Side-chain swaps in a minibinder against a pRiA4b Orf3-like protein

The starting design was a 66-residue helical minibinder, modelled against a bacterial plasmid pRiA4b Orf3-like domain-containing protein. All structures and binding outcomes here were computed, and none was measured.

Target sequence: MKVYQLRVSIIGLARVYRIIEASEDCTLDDLHDEIFDAFDRFDPHLYSFFITRKDTDSFRAIYDAPEFTHPDNTEPFMGEAAKDSAAETRIGDIGLKEKEVFHYLFDFGDDWWHRIRVQSVKEVKAPKEVIRITKSVGNSPPQYPDYEDEEFDEEDE

Starting binder sequence: MELSKEEILERIAERMIRVFERTGSIDEAVDYVAEEFPEYIPLLYLYKHRFKKILYTLYSLRERRR

In silico complex, binder last:
């Protein structure tokens, strides 16, 4: 069984990252759940994975990559075929290699972009461990920053 | 007369494409629809990433035709 070590960082906050260990039989939806927890999020939203296979800052290139999305977001859209479901896609079926980078978007309104780097792919014989956070560096930003509310309240109160 | 969801999505896409073709800016296309058609805001933001993908696809096709 292959096990992936994935370095997940928030784009724009590279010092805040998590290492997630995921076996090849985990789905991309399982990976989403672990990333959601790893960054202390509490309010569910739609998401997509983009299998870019390269570290790029070009959103055009990211959006051109194969997309796997939240199972409730697969319906056909304006002449485009239905999208592939992250819940039906095993990580092992993607064929990710060491040093490849792919991208993850959480919350289409707030656009939480993440970079995911494949740090290693290892063969193991431990079928009980499927997915877990193995390292956490830096404090996650809150899912909903409150600085707009703080600006409303500050001097006039 | 109530427009269907599909009709509203088509109107959003048409306006966004027109603004994007003129300005090259996805953000301006989103802002235009939000300002001119505030009743479409729920569907605009619910499908924002899909509209962005359509616009980026059109940009890529224009680059290839050159």
């Amino acid at each position: 069984m292959k096990v992936y070590q994935l370095r997940v960082s928030i784009i724009g906050l590279a010092r805040v990252y998590r290492i997630i260990e995921a076996s090849e039989d985990c789905t991309l939806d399982d990976l989403h759940d672990e990333i959601f927890d790893a960054f202390d999020r509490f309010d569910p939203h739609l998401y997509s994975f983009f299998i870019t296979r390269k570290d790029t800052d070009s959103f055009r290139a990211i959006y051109d990559a194969p997309e796997f999305t939240h199972p409730d977001n697969t319906e056909p859209f304006m002449g485009e075929a239905a999208k592939d479901s992250a819940a039906e896609t095993r990580i092992g079926d993607i064929g990710l290699k060491e040093k490849e980078v792919f991208h993850y978007l959480f919350d289409f309104g707030d656009d939480w972009w993440h970079r995911i780097r494949v740090q290693s792919v290892k063969e193991v014989k431990a079928p009980k461990e499927v997915i877990r956070i193995t390292k956490s560096v830096g404090n996650s930003p809150p899912q909903y920053p409150d600085y707009e509310d703080e600006e409303f309240d500050e001097e006039d109160e | 007369m109530e427009l269907s969801k599909e009709e509203i999505l088509e109107r959003i896409a048409e306006r966004m494409i027109r603004v994007f073709e003129r300005t090259g800016s996805i953000d301006e296309a989103v802002d235009y629809v939000a300002e001119e058609f505030p009743e479409y805001i729920p569907l605009l933001y619910l499908y924002k990433h899909r509209f962005k993908k359509i616009l980026y696809t059109l940009y890529s096709l224009r680059e290839r035709r050159r």

Helix 3 of the binder made most of the interface. Its Y47, R50, F51 and I54 gathered around F77 in a target loop, while H49, K52, K53 and Y56 lay against Y63 on a target helix. From helix 1, K5 paired with target E75, L9 met target F77, and E10 and A13 met target M78. Below, residues belong to the binder unless marked as the target's.

1. The first design carried S4->T/S25->D/L46->A/Y59->E. Neither serine had a steady contact, L46 had grazed target F108, and Y59 had rested on target R60. With these swaps, the binder was predicted to bind less tightly than the start. No reliable pose emerged, so contacts could not explain the loss.

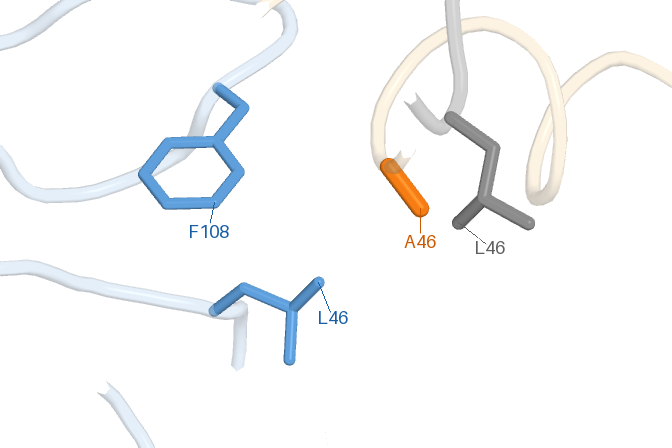
Binder L46->A near target L46 and F108, with the old side chain gray, the new one orange and target residues blue. Each close-up shows one of several predicted models, with close polar atoms joined by dashes; the text goes by what most predictions agree on, which may be fewer bonds.

2. K48->E/H49->I/K53->N changed three well-connected residues. K48 had bonded to target D111 and the G109 backbone. H49 had touched target Y63 and F108 and hydrogen-bonded to target E67, N73 and K83, while K53 had met target Y63 and E67. Under these swaps, predicted affinity went down. The binder's placement was uncertain, but removing two lysines that had paired with acids may have contributed.

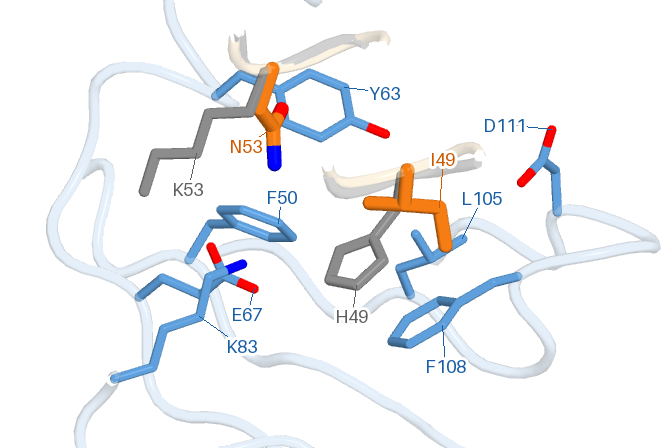
H49->I/K53->N overlaid on the earlier pose, with target Y63, E67, K83 and F108.

3. Before K5->R/F51->W/Y56->H, K5 had paired with target E75, F51 had lain on target F77, and Y56 had covered target F59, R60 and Y63. Computed affinity after the swaps was reduced. The model settled on no clear arrangement, leaving a poorer fit of the resized rings as only a guess.

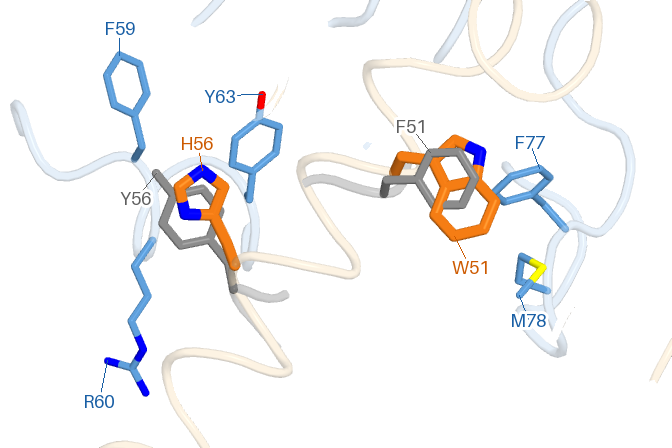
Y56->H/F51->W beside target F59, R60, Y63, F77 and M78.

4. Next came L46->A/Y47->Q/F51->Y/Y56->P. L46 had brushed target F108, Y47 had bonded to target E75 and shared target F77 with F51, and Y56 had covered target F59, R60 and Y63. With these swaps, the binder was expected to bind less tightly. No pose was dependable. Two aromatic rings were gone, and a proline this deep in helix 3 may have distorted it.

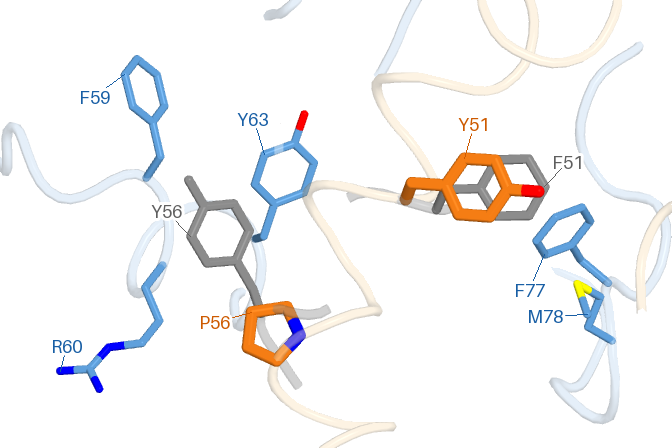
Y56->P/F51->Y overlaid on the earlier pose, with target F59, R60, Y63 and F77.

5. In E10->D/H49->E/R50->K/S60->K, E10 had touched target M78, and S60 had skimmed target R60 and D64. H49 had bonded to target E67, N73 and K83, and R50 to target N73 and the E75 backbone. Under these swaps, modelled affinity fell. The new contacts were unresolved, though an acid at 49 could have repelled target E67.

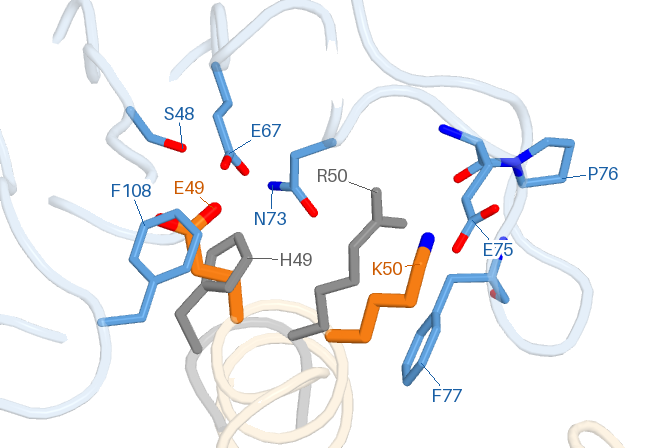
H49->E/R50->K overlaid on the earlier pose, with target E67, N73, E75, F77 and F108.

6. I41->K altered a helix 3 residue with no steady target contact. Predicted affinity after the swap was reduced, and the start remained the running best. The binder could not be placed reliably, and no contact accounted for the result.

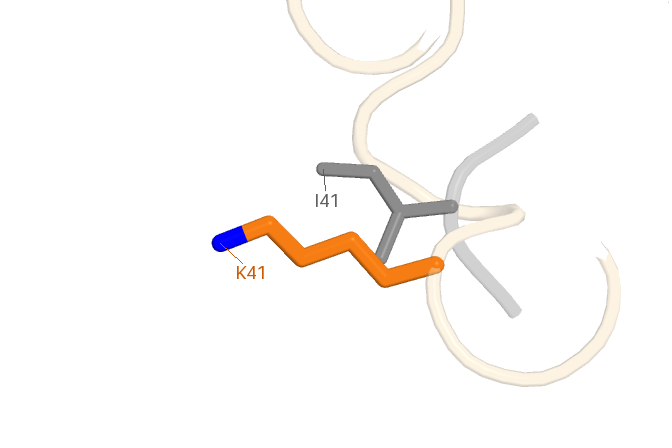
I41->K overlaid on the earlier pose, with no target residue close enough to draw.

7. H49->P replaced the histidine that had touched target Y63 and F108 and hydrogen-bonded to target E67, N73 and K83. With this swap, the binder was predicted to bind more tightly, and it became the running best. P49 kept only target F108. K53 also lost its salt bridge to target E67, and I54 left target F77. A compact, rigid, nonpolar ring may have suited this spot better than a polar one, since interface hydrogen bonds must repay the cost of shedding water.

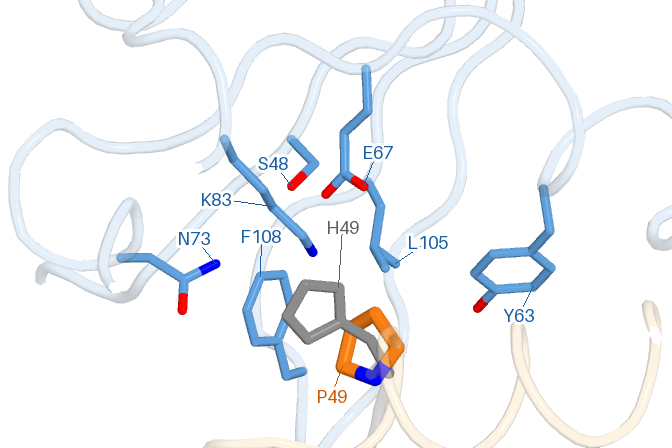
H49->P among target Y63, E67, N73, K83 and F108.

8. Y45->V/L46->F/F51->Q changed residues that had rested on target G109, L46 and F77, respectively. Under these swaps, predicted affinity dropped sharply. No trustworthy pose remained. Trading the ring beside target F77 for a polar amide was one plausible cause.

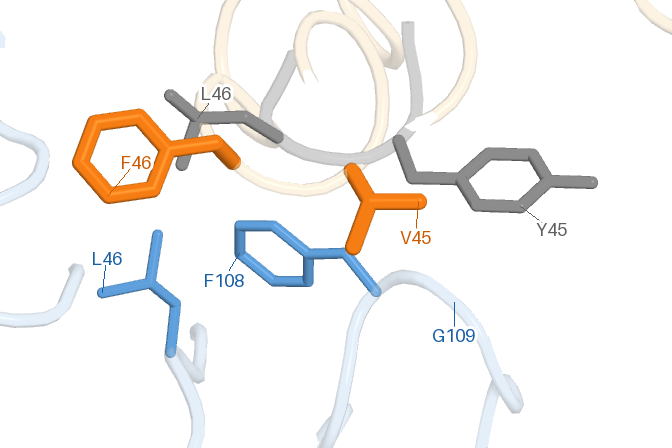
Binder L46->F/Y45->V overlaid on the earlier pose, with target L46, F108 and G109.

9. Before E10->I/A13->R/L46->F/Y56->L, the first two residues had touched target M78, binder L46 had met target L46, and Y56 had covered target F59, R60 and Y63. Computed affinity after the swaps was greatly reduced. The placement was unclear, so crowding at 13 or 46 could not be told apart from the loss of the Y56 ring.

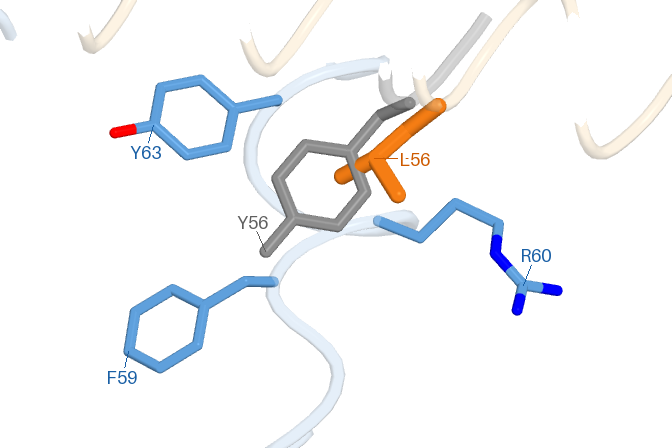
Y56->L overlaid on the earlier pose, with target F59, R60 and Y63.

10. In P42->E/L46->A/Y59->Q, P42 had lacked a steady contact, binder L46 had met target L46, and Y59 had rested on target R60. With these swaps, the binder was modelled as binding more tightly, and all three were carried forward. E42 had no steady partner, A46 grazed target L46, N73 and F108, and Q59 grazed target R60. K48 newly leaned on target F108, and P49 on target Y63. A smaller residue at 46 may have let the helix settle, but that swap was never isolated and had also appeared in designs 1 and 4.

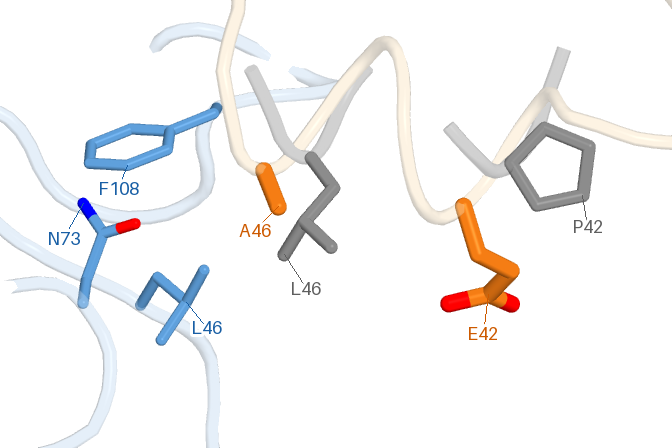
Binder L46->A/P42->E with target L46, N73 and F108.

11. I41->K/R50->N followed. I41 had no steady contact, while R50 had bonded to target N73 and the E75 backbone and lain against target F77 and the like-charged K83. Under these swaps, predicted affinity went up, giving a new running best. N50 kept target F77 and hydrogen-bonded to target K83. The A46 backbone bonded to target N73, and L9 reached target M78. Relief of charge repulsion seemed the likeliest reason, since K41 had no steady partner and had hurt on its own, albeit in the starting design.

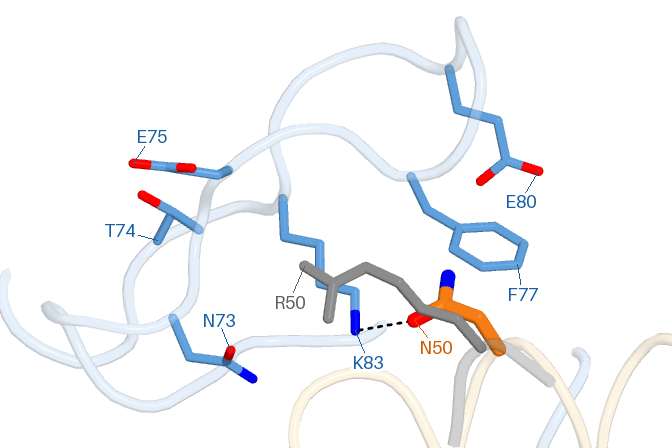
R50->N among target N73, E75, F77 and K83.

12. M1->G trimmed the first residue, which had no lasting target contact. Computed affinity after the swap was about unchanged, and the running best stood. G1 found no partner either, as suited a position outside the interface.

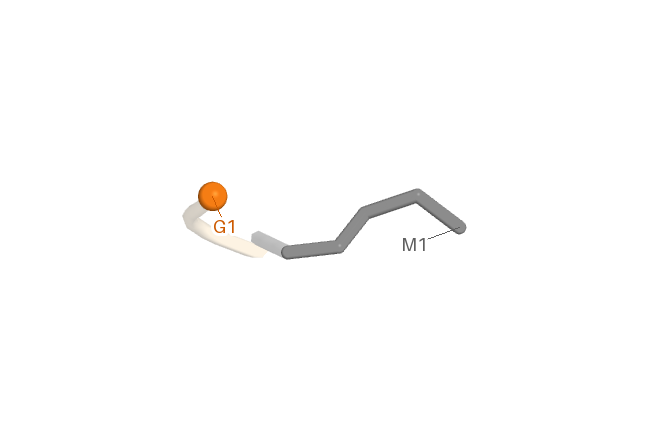
M1->G, with no target residue close enough to draw.

13. Before E10->F/P49->H/I54->M/S60->E, E10 had touched target M78, P49 target Y63 and F108, and I54 was back on target F77. S60 had hydrogen-bonded to target R60. With these swaps, the binder was predicted to bind far less tightly. H49 met target F50 and F108 and bonded to target E67, and M54 met target M78. E60 paired with target R60 but sat near the like-charged target D64. Despite a few gains along helix 3, K5, L9 and position 10 all lost their contacts, suggesting that helix 1 had loosened.

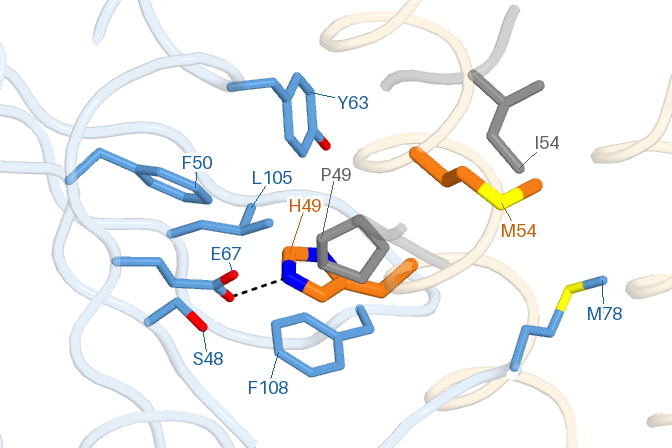
P49->H/I54->M with target F50, Y63, E67, M78 and F108.

14. In D27->E/Y45->D/S60->A, D27 had no steady contact, Y45 had brushed target F108, and S60 had bonded to target R60. Under these swaps, modelled affinity went down. E27 stayed unengaged, D45 skimmed target F108 and G109, and A60 touched target R60 without the hydrogen bond. R64 also came near target R60. That repulsion, or an acid beside a nonpolar ring, may have mattered.

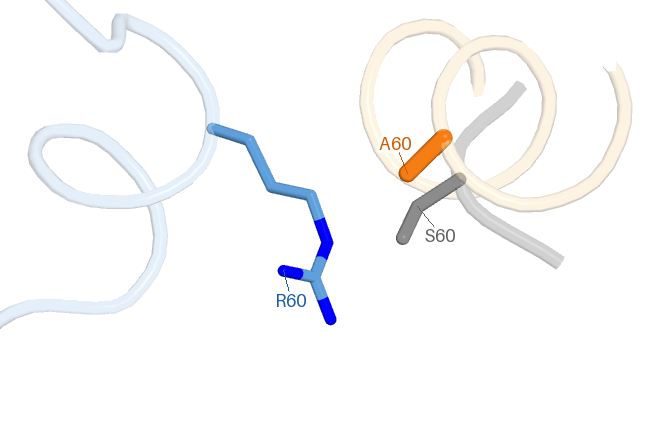
S60->A beside target R60.

15. K5->R/A46->F/Y47->N/K52->N spanned helices 1 and 3. K5 had paired with target E75, and the A46 backbone with target N73. Y47 had touched target F77 and bonded to the backbone of target E75 and P76, while K52 had met target Y63 and D111. Predicted affinity after the swaps was greatly reduced. No convincing pose was found. Bulk at 46, the missing ring and the missing charge were all possible causes.

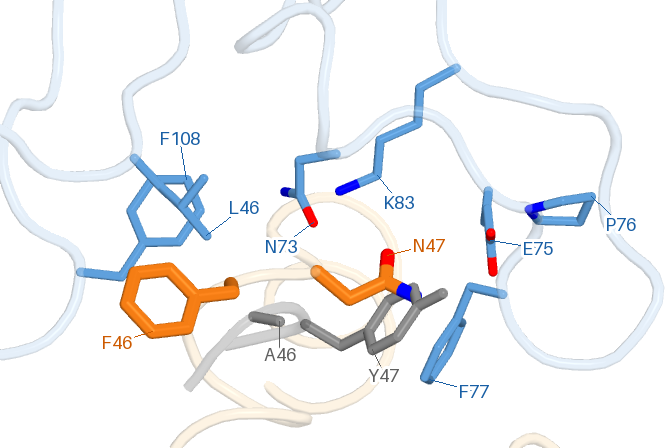
A46->F/Y47->N overlaid on the earlier pose, with target L46, N73, E75, P76 and F77.

16. Before A46->L/Y47->R/I54->L, the A46 backbone had bonded to target N73, and Y47 and I54 had flanked target F77. With these swaps, the binder was expected to bind less tightly. R47 preserved the tyrosine's contacts, including its bonds to the target backbone. Binder L46 touched target L46 and N73 without the hydrogen bond, L54 had no steady contact, and E10 left target M78. The result again fitted a preference for a small residue at 46, without proving it.

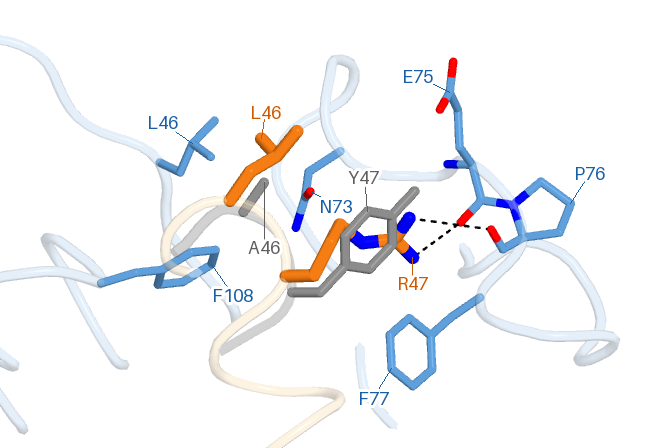
Y47->R/A46->L with target L46, N73, E75, P76 and F77.

17. In L9->V/F51->W/K52->E/Y56->V, L9 had touched target F77 and M78, and F51 target F77. K52 had met target Y63 and D111, and Y56 target F59, R60 and Y63. Under these swaps, computed affinity fell steeply. The pose was too uncertain to read, but an acid facing target D111 and less nonpolar surface at 9 and 56 were plausible liabilities.

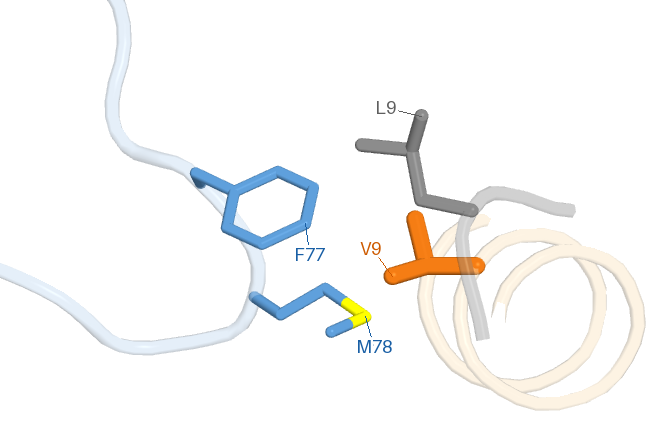
L9->V overlaid on the earlier pose, with target F77 and M78.

18. E6->D/P49->A changed a glutamate with no steady contact and the proline lying on target Y63 and F108. Predicted affinity after the swaps was greatly reduced. No firm placement emerged. Although D6 could not be excluded as a cause, the result suggested that smallness alone was insufficient at 49.

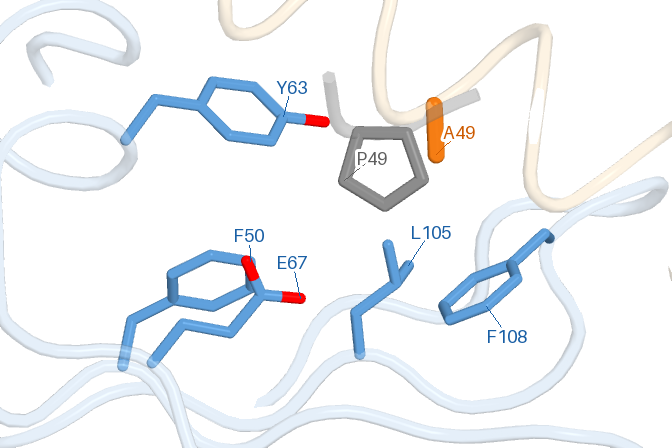
P49->A overlaid on the earlier pose, with target F50, Y63, E67, L105 and F108.

19. Before I54->M/T57->R/S60->A/R66->Q, I54 had touched target F77, S60 had bonded to target R60, and T57 and R66 had no steady partners. With these swaps, the binder was predicted to bind more tightly, and all four were kept. R57 formed a salt bridge with target D64, while A60 rested on target R60 and Q59 hydrogen-bonded to it. M54 and Q66 had no steady contacts, and L9 left target F77. The new charge pair was a likely contributor, though never tested alone.

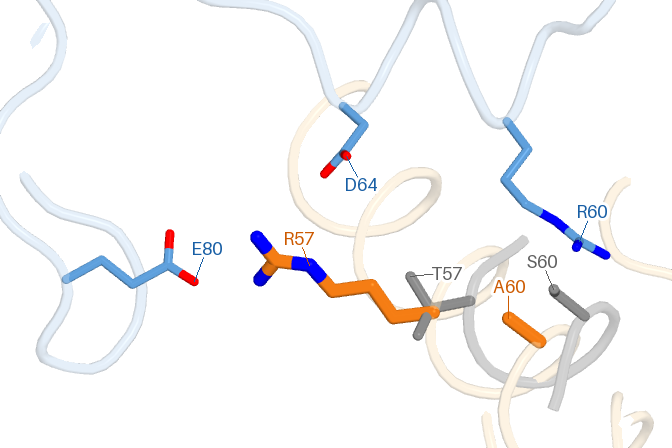
S60->A/T57->R with target R60, D64 and E80.

Design 19 was the overall best, with a confidently modelled interface and far better predicted binding than the start. It carried I41->K/P42->E/L46->A/H49->P/R50->N/I54->M/T57->R/Y59->Q/S60->A/R66->Q.

Final binder sequence: MELSKEEILERIAERMIRVFERTGSIDEAVDYVAEEFPEYKELLYAYKPNFKKMLYRLQALRERRQ

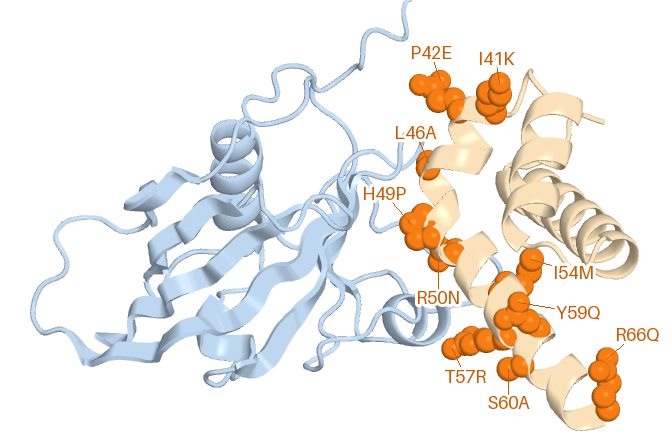
The whole final complex, with the target pale blue, the binder pale orange and side chains that differ from the start as orange spheres.

The predictions favored a binder whose helix 3 covered the target's aromatic residues: Y47 and F51 on target F77, P49 on target Y63 and F108, and Y56 across target F59, R60 and Y63. Nonpolar L9 and A13 on helix 1 covered target M78. Proline at 49 was the only gain shown by a single swap. With less certainty, the predictions also favored a small residue at 46 and a neutral hydrogen-bonding one at 50, beside target K83.

Around that core, the favored design matched charges, with K5 facing target E75, K48 target D111, R57 target D64, and E63 target R60. The predictions disfavored designs that replaced P49, altered the rings at 47, 51 or 56, put bulk at 46, or made 48 or 52 acidic, although each of those changes came with other swaps. Extra hydrogen bonds alone were no guarantee of tighter predicted binding.